# Reshaping a minibinder for a bacterial STAS domain-containing protein

Our target is a bacterial STAS domain-containing protein: MVSITCEEHDGVIVMSVDGEFFLDSIDYAEEMWKKQVAKRPKVIGINCKNIKFVDSSAIGILVKFLHSAMRAHIEMIIYDLSGTILNVFKTAKLGNFFNIMNGKQFEKIYLQQGRRGPHKK

We start from this 92-residue minibinder: MEEERRELERTIKELKIPFLEFIARELKAILEKSKNLTPEARKIIEFIMKLLEKVFEKGPEEISEEDFPDEFDKIFKHFLRLLRLIERARKQ

A model of the two together, with the target as the first chain:
Amino acid sequence: MVSITCEEHDGVIVMSVDGEFFLDSIDYAEEMWKKQVAKRPKVIGINCKNIKFVDSSAIGILVKFLHSAMRAHIEMIIYDLSGTILNVFKTAKLGNFFNIMNGKQFEKIYLQQGRRGPHKK
Amino acid sequence: MEEERRELERTIKELKIPFLEFIARELKAILEKSKNLTPEARKIIEFIMKLLEKVFEKGPEEISEEDFPDEFDKIFKHFLRLLRLIERARKQ
């Protein structure tokens, strides 16, 4: 089973998922997702650093989240996904639809405050 | 605006195809791995396979957004129900 914690950062929500993402976690994960979508963020980042394993139901619910995000005009980012789990996405031919990056890239692009590239705000 | 909406709907439709293919692959693995599926589990598999056949027969461009979301949610709900049935049977 997983534990999920959510943190807000000025229009960006980070959902940190910890543990074994199996069938028994699906209803809890969906409930937490719906709560974040209701806040109308611009971005939801799913922190996968501490996910140990996934099953077919977890892959399915992540696709459902992506579909939900697209309809709500929310950018969904998955980050720090292990190579083993990333291979499951690639084998399922689903990887090209997800925005997958490492945590340093996610922090730089979405959580960096006051810093910009060329400015402008 | 209108073009951005059409592109979003197109991307959503394109996503559904590999997801449904993933579900079909998982069902095939269940059938090959499980030797004694209950009649209830077999009926759920047949139901999902019939929905998949309808989706592939129409092609992604013929499927409306309203119709396709219903099929997607139905298929995933029945897939979860199947997995729960298998899990419960393993405990007995």

The site is mostly helical. Binder helix 1 lies along the target's hydrophobic V63, L66, M70, L94 and F97, while helix 3 covers target L23, S57, G60, I61 and K64 and reaches the acidic D27. Every structure and binding outcome we discuss is computed rather than measured.

Each candidate makes swaps in the best binder so far, which we call the working design.

## I to Y at position 12, L to H at position 83

Computed binding goes down sharply. Binder I12 sits against target H67 and M70, and binder L83 against target L23 and S57. Both become more polar rings that may fit poorly, but the candidate cannot be placed reliably, so its contacts are unknown.

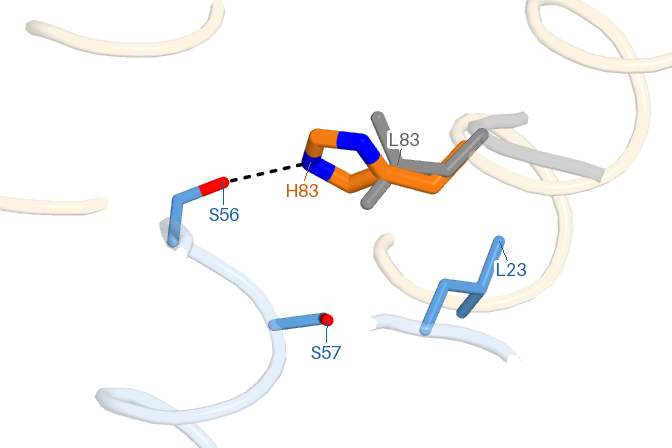
L to H at position 83, with the old side chain gray, the new one orange, and target L23, S56 and S57 blue. These views use one predicted model apiece and draw its polar contacts as dashes; only those that persist from model to model count as bonds in the text.

## I to L at position 12, L to R at position 80

The predicted effect is strongly negative, and no dependable complex emerges. Position 12 stays hydrophobic but changes shape. Binder L80, which rests on target I26 and S57, becomes long and charged. That is the bigger chemical change, though either could be responsible.

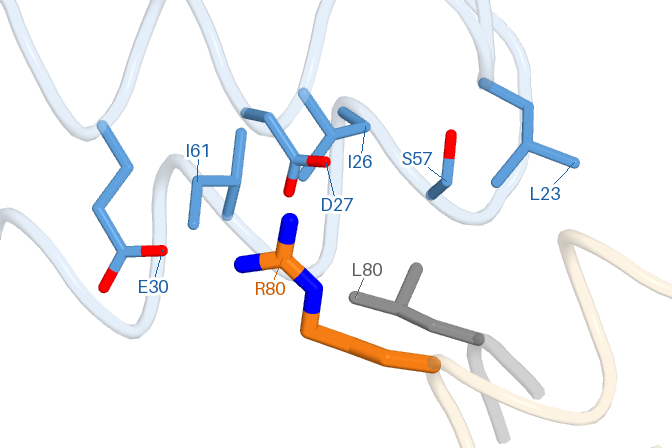
L to R at position 80, overlaid on the earlier pose near target I26, D27 and S57.

## L to K at position 15, K to R at position 16

This candidate scores far below the working design, with its position on the target uncertain. Binder L15 nestles among target V63, L66 and F97, whereas binder K16 only grazes target H67. Burying a lysine in that oily patch is the likelier problem.

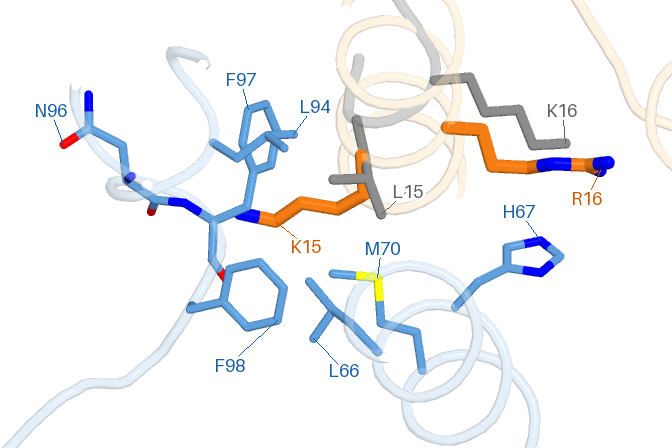
L to K at position 15 and K to R at position 16, overlaid on the earlier pose near target L66, H67 and F97.

## E to R at position 14, F to M at position 79

These swaps are predicted to weaken binding greatly. One reverses a charge beside target F97, and the other removes a ring from target S56. Without a trustworthy new structure, contacts cannot tell us which matters.

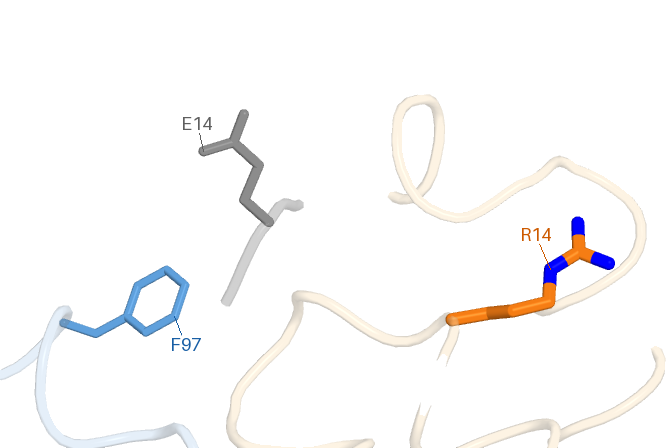
E to R at position 14, overlaid on the earlier pose beside target F97.

## E to N at position 9, P to N at position 18

Computed binding goes up sharply. Binder P18 lies against target K93, L94 and F97. The asparagine keeps the F97 contact and hydrogen-bonds to the backbone of target K93. Removing a proline may also steady helix 1.

Elsewhere, binder L15 gains target H67 and binder T11 leaves target M70. Position 9 has no consistent contact before or after, so position 18 is the more plausible cause, although neither swap is tested alone. Both enter the working design.

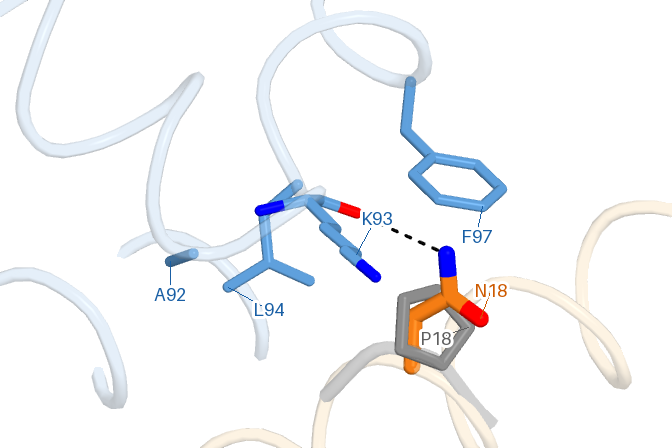
P to N at position 18, beside target A92, K93, L94 and F97.

## E to Y at position 26, L to N at position 80

The pair is predicted to diminish binding severely, leaving the binder's placement unresolved. Binder E26 hydrogen-bonds to target S56, and binder L80 covers target I26 and S57. A bulky tyrosine and a small polar asparagine may be poor substitutes in those roles.

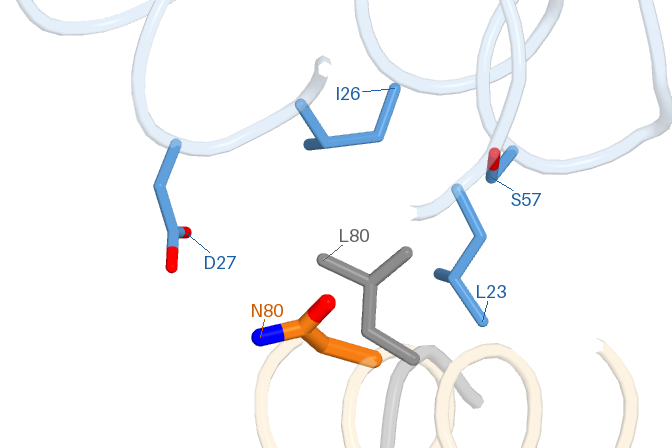
L to N at position 80, overlaid on the earlier pose near target I26 and S57.

## F to A at position 19, L to F at position 83

We see a large negative predicted effect and no reliable arrangement. Binder F19 covers target G60 and V63, where glycine leaves room for a ring. Alanine probably leaves a gap, while phenylalanine at position 83 may crowd target L23 and S57.

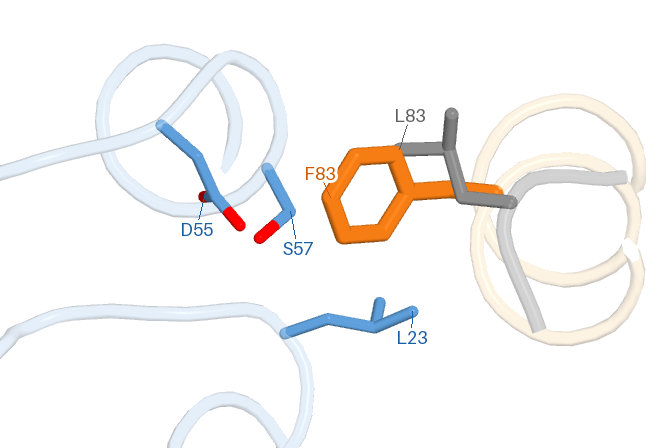
L to F at position 83, overlaid on the earlier pose near target L23, D55 and S57.

## L to A at position 15, R to K at position 81

Computed binding drops steeply, and the complex becomes uncertain. Binder R81 has no regular partner on the target, but binder L15 touches target V63, L66, H67 and F97. Alanine is presumably too short to fill that space.

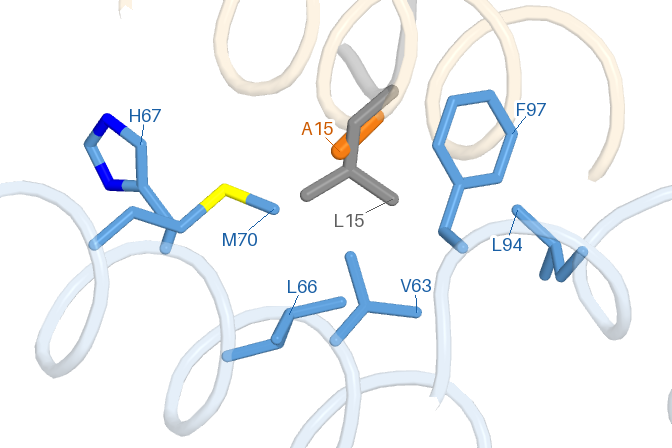
L to A at position 15, overlaid on the earlier pose among target V63, L66, H67 and F97.

## E to S at position 26, L to M at position 83

This candidate scores below the working design. The short serine loses the hydrogen bond to target S56, which may explain part of the decline. Methionine keeps target L23 and trades target S57 for D55, and binder F72 slips off target V63.

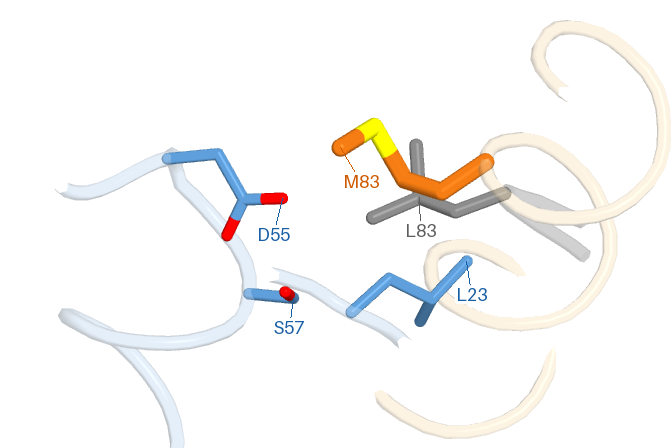
L to M at position 83, beside target L23, D55 and S57.

## E to P at position 26, F to L at position 72

The predicted effect is heavily negative. Proline gives up target S56 and may distort helix 1. Nearby, binder F22 loses target L94, and binder R25 loses a hydrogen bond to the backbone of target A92. Position 72 also shifts from target V63 to H67.

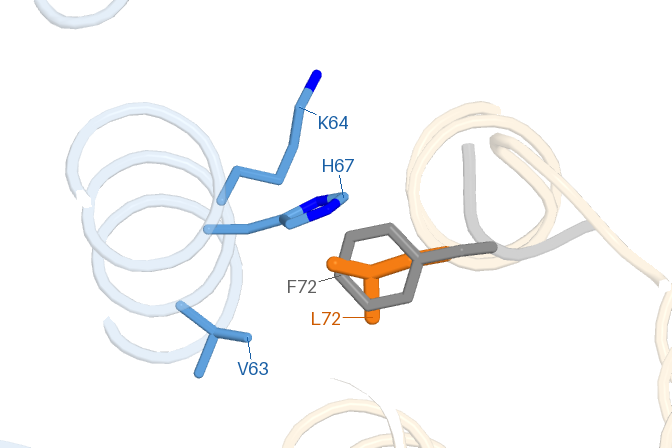
F to L at position 72, near target V63, K64 and H67.

## K to L at position 16, F to E at position 76

Together these are predicted to weaken binding. Binder F76 spreads across target G60, I61 and K64, but glutamate only skims G60 and K64. Position 16 likewise loosens its contact with target H67. Other contacts come and go, apparently without making up for the lost packing.

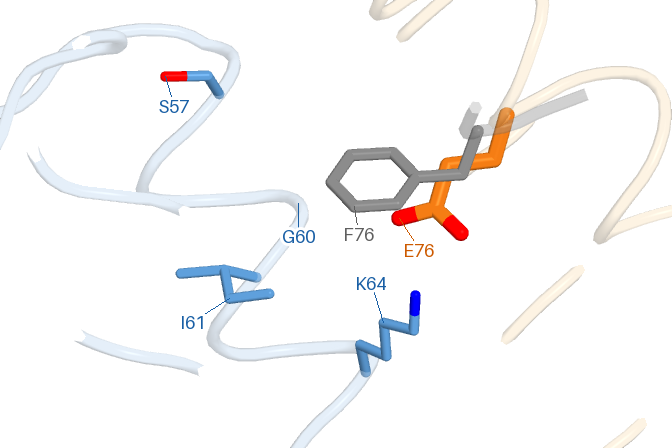
F to E at position 76, facing target G60, I61 and K64.

## F to H at position 22, E to M at position 26

Computed binding falls a long way, with no convincing placement. Binder F22 contacts target S56, I59, A92 and L94, a largely nonpolar surface that histidine may suit less well. Methionine, meanwhile, is a poor replacement for glutamate's hydrogen bond to target S56.

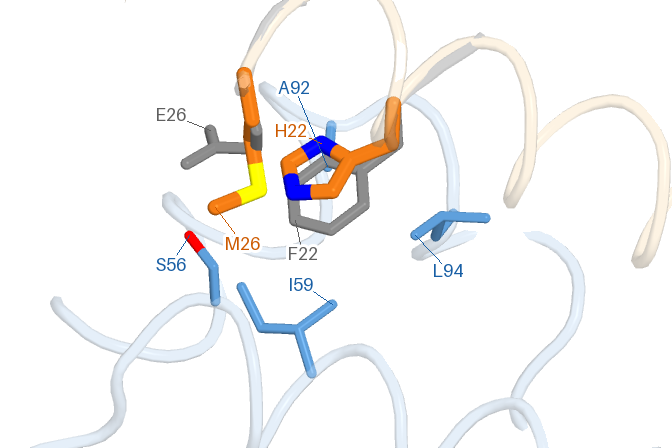
F to H at position 22 and E to M at position 26, overlaid on the earlier pose near target S56, I59, A92 and L94.

## A to Y at position 24, P to F at position 69

These swaps are predicted to boost binding. Binder P69 makes no lasting contact, but phenylalanine reaches target H67, whose ring offers a good packing surface. Position 24 stays off the interface, though an indirect contribution is possible.

Helix 1 adjusts too: binder I12, K16 and N18 gain packing against target H67, V63 and K93 respectively, while binder L15, N18 and F22 lose target H67, F97 and S56. We carry both swaps into the working design.

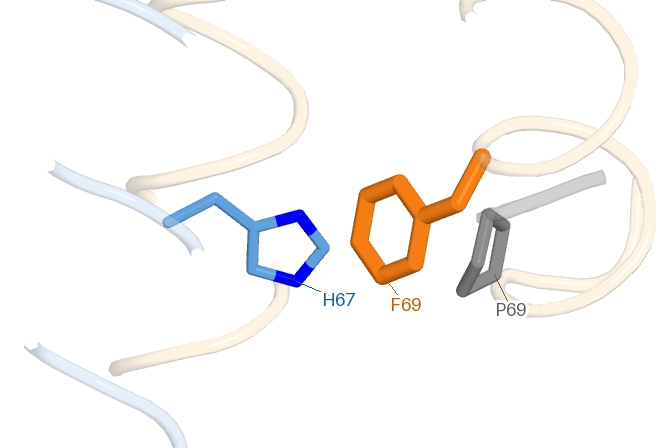
P to F at position 69, beside target H67.

## N to T at position 18, F to D at position 22

The candidate scores far below the new working design and has no well-defined orientation. Threonine may miss the hydrogen bond that binder N18 makes to the backbone of target K93. Aspartate puts a charge where binder F22 rests on target A92.

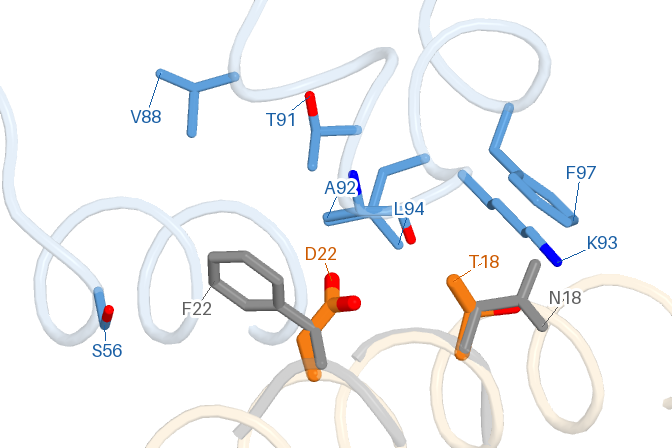
N to T at position 18 and F to D at position 22, overlaid on the earlier pose near target A92, K93 and L94.

## K to Y at position 16, F to D at position 76

Computed binding goes down. Tyrosine preserves lysine's contacts with target V63 and H67, including the hydrogen bond. Aspartate forms a salt bridge with target K64 but gives up the ring's packing on target G60, I61 and K64, which suggests that charge pairing cannot replace that coverage. Binder E65 also gains a salt bridge to target R71, while binder R84 loses its own to target D27.

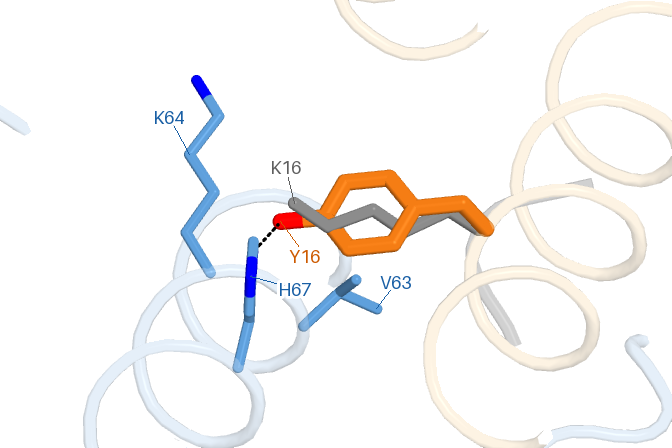
K to Y at position 16, near target V63, K64 and H67.

## L to E at position 80, R to E at position 84

Here the predicted effect is strongly negative. Position 80 loses target S57, and position 84 keeps target L23 but loses the salt bridge to target D27. That aspartate probably repels the added acids. Binder L83 picks up target S57, while binder F76 loses target I61.

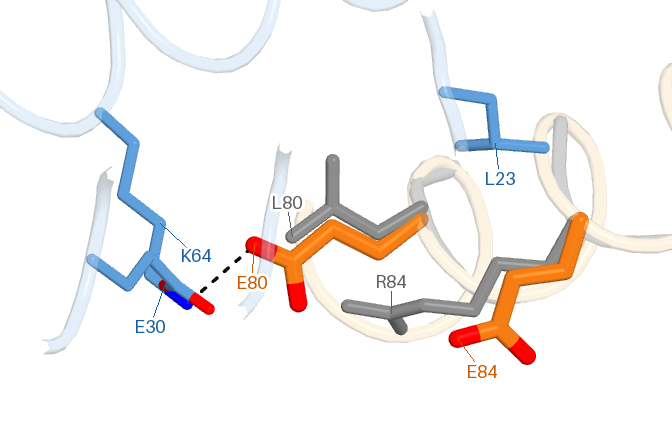
L to E at position 80 and R to E at position 84, with the old binder overlaid on the new pose near target L23, E30 and K64.

## L to V at position 15, R to Q at position 84

This pair is predicted to diminish binding greatly, and its geometry is uncertain. Valine is hydrophobic but shorter than leucine and less suited to a helix, so it may underfill the patch at target V63, L66 and F97. Neutral glutamine cannot form a salt bridge with target D27.

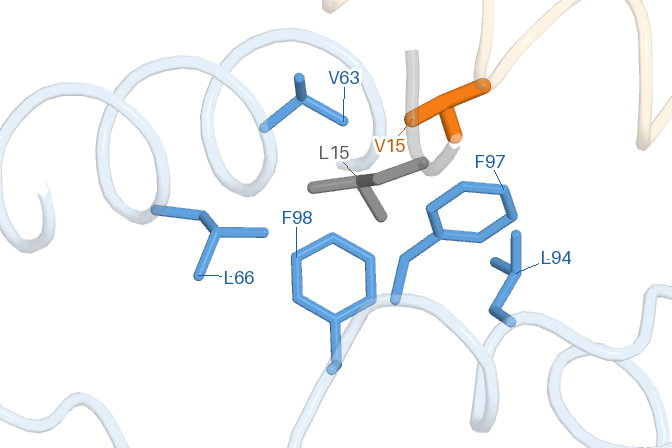
L to V at position 15, among target V63, L66 and F97.

## E to V at position 65, F to H at position 79

Computed binding goes down markedly. Neither residue at position 65 holds a contact here, and histidine merely brushes target S56, where binder F79 packs. Despite some gains elsewhere, binder I12 loses target H67 and M70 and binder E14 loses target F97, suggesting a shift across the interface.

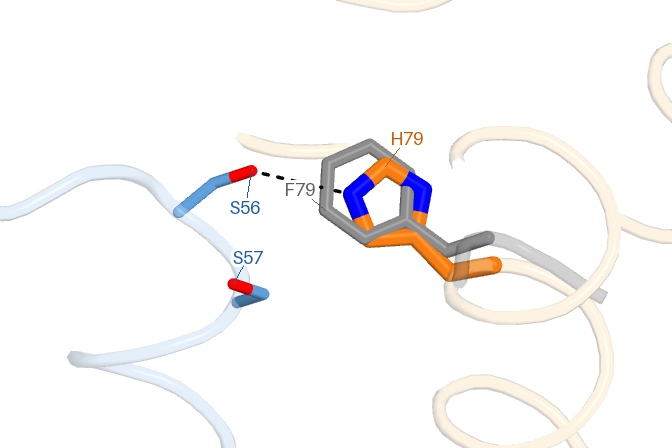
F to H at position 79, beside target S56 and S57.

## I to L at position 12, R to Q at position 84

This candidate scores far below the working design. Leucine keeps target H67 and M70 and, along with binder L8, gains target R71. Glutamine still touches target L23 but loses the salt bridge to target D27. That loss is the most visible explanation, though we cannot rule out the leucine.

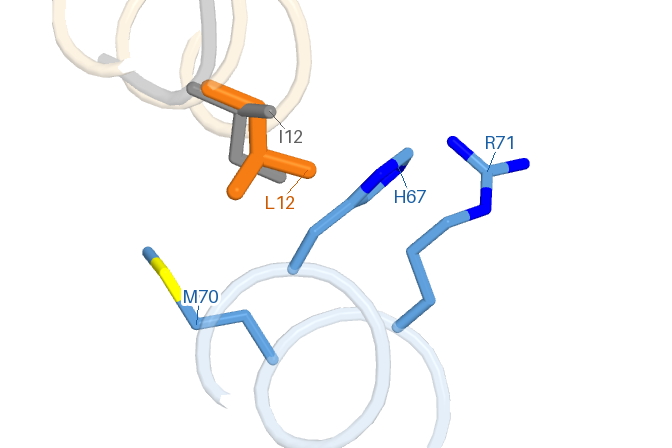
I to L at position 12, near target H67, M70 and R71.

## The resulting design and what the target wants

The best design carries E to N at position 9, P to N at position 18, A to Y at position 24 and P to F at position 69. It scores far above the start, and its interface is predicted with confidence.

Its sequence is: MEEERRELNRTIKELKINFLEFIYRELKAILEKSKNLTPEARKIIEFIMKLLEKVFEKGPEEISEEDFFDEFDKIFKHFLRLLRLIERARKQ

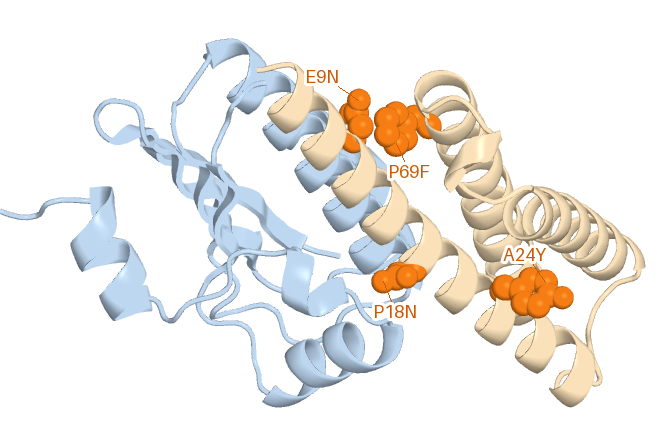
The whole complex, with the target pale blue, the binder pale orange and side chains that differ from the start as orange spheres.

Because the swaps come in pairs, preferences at single positions remain inferences. On binder helix 1, the predictions favor leucine at 15 against target V63, L66 and F97, phenylalanine at 19 over target G60 and at 22 on target A92, and isoleucine at 12 beside target M70. Hydrogen bonds accompany this packing, from asparagine at 18 to the backbone of target K93 and from glutamate at 26 to target S56.

On binder helix 3, they favor phenylalanines at 69 against target H67, at 76 across target G60, I61 and K64, and at 79 on target S56. Leucines at 80 and 83 cover target S57 and L23, and arginine at 84 pairs with target D27.

The predictions argue against shrinking the hydrophobic contact residues or making them polar or charged, against proline at binder positions 18, 26 and 69, and against removing the positive charge that faces target D27.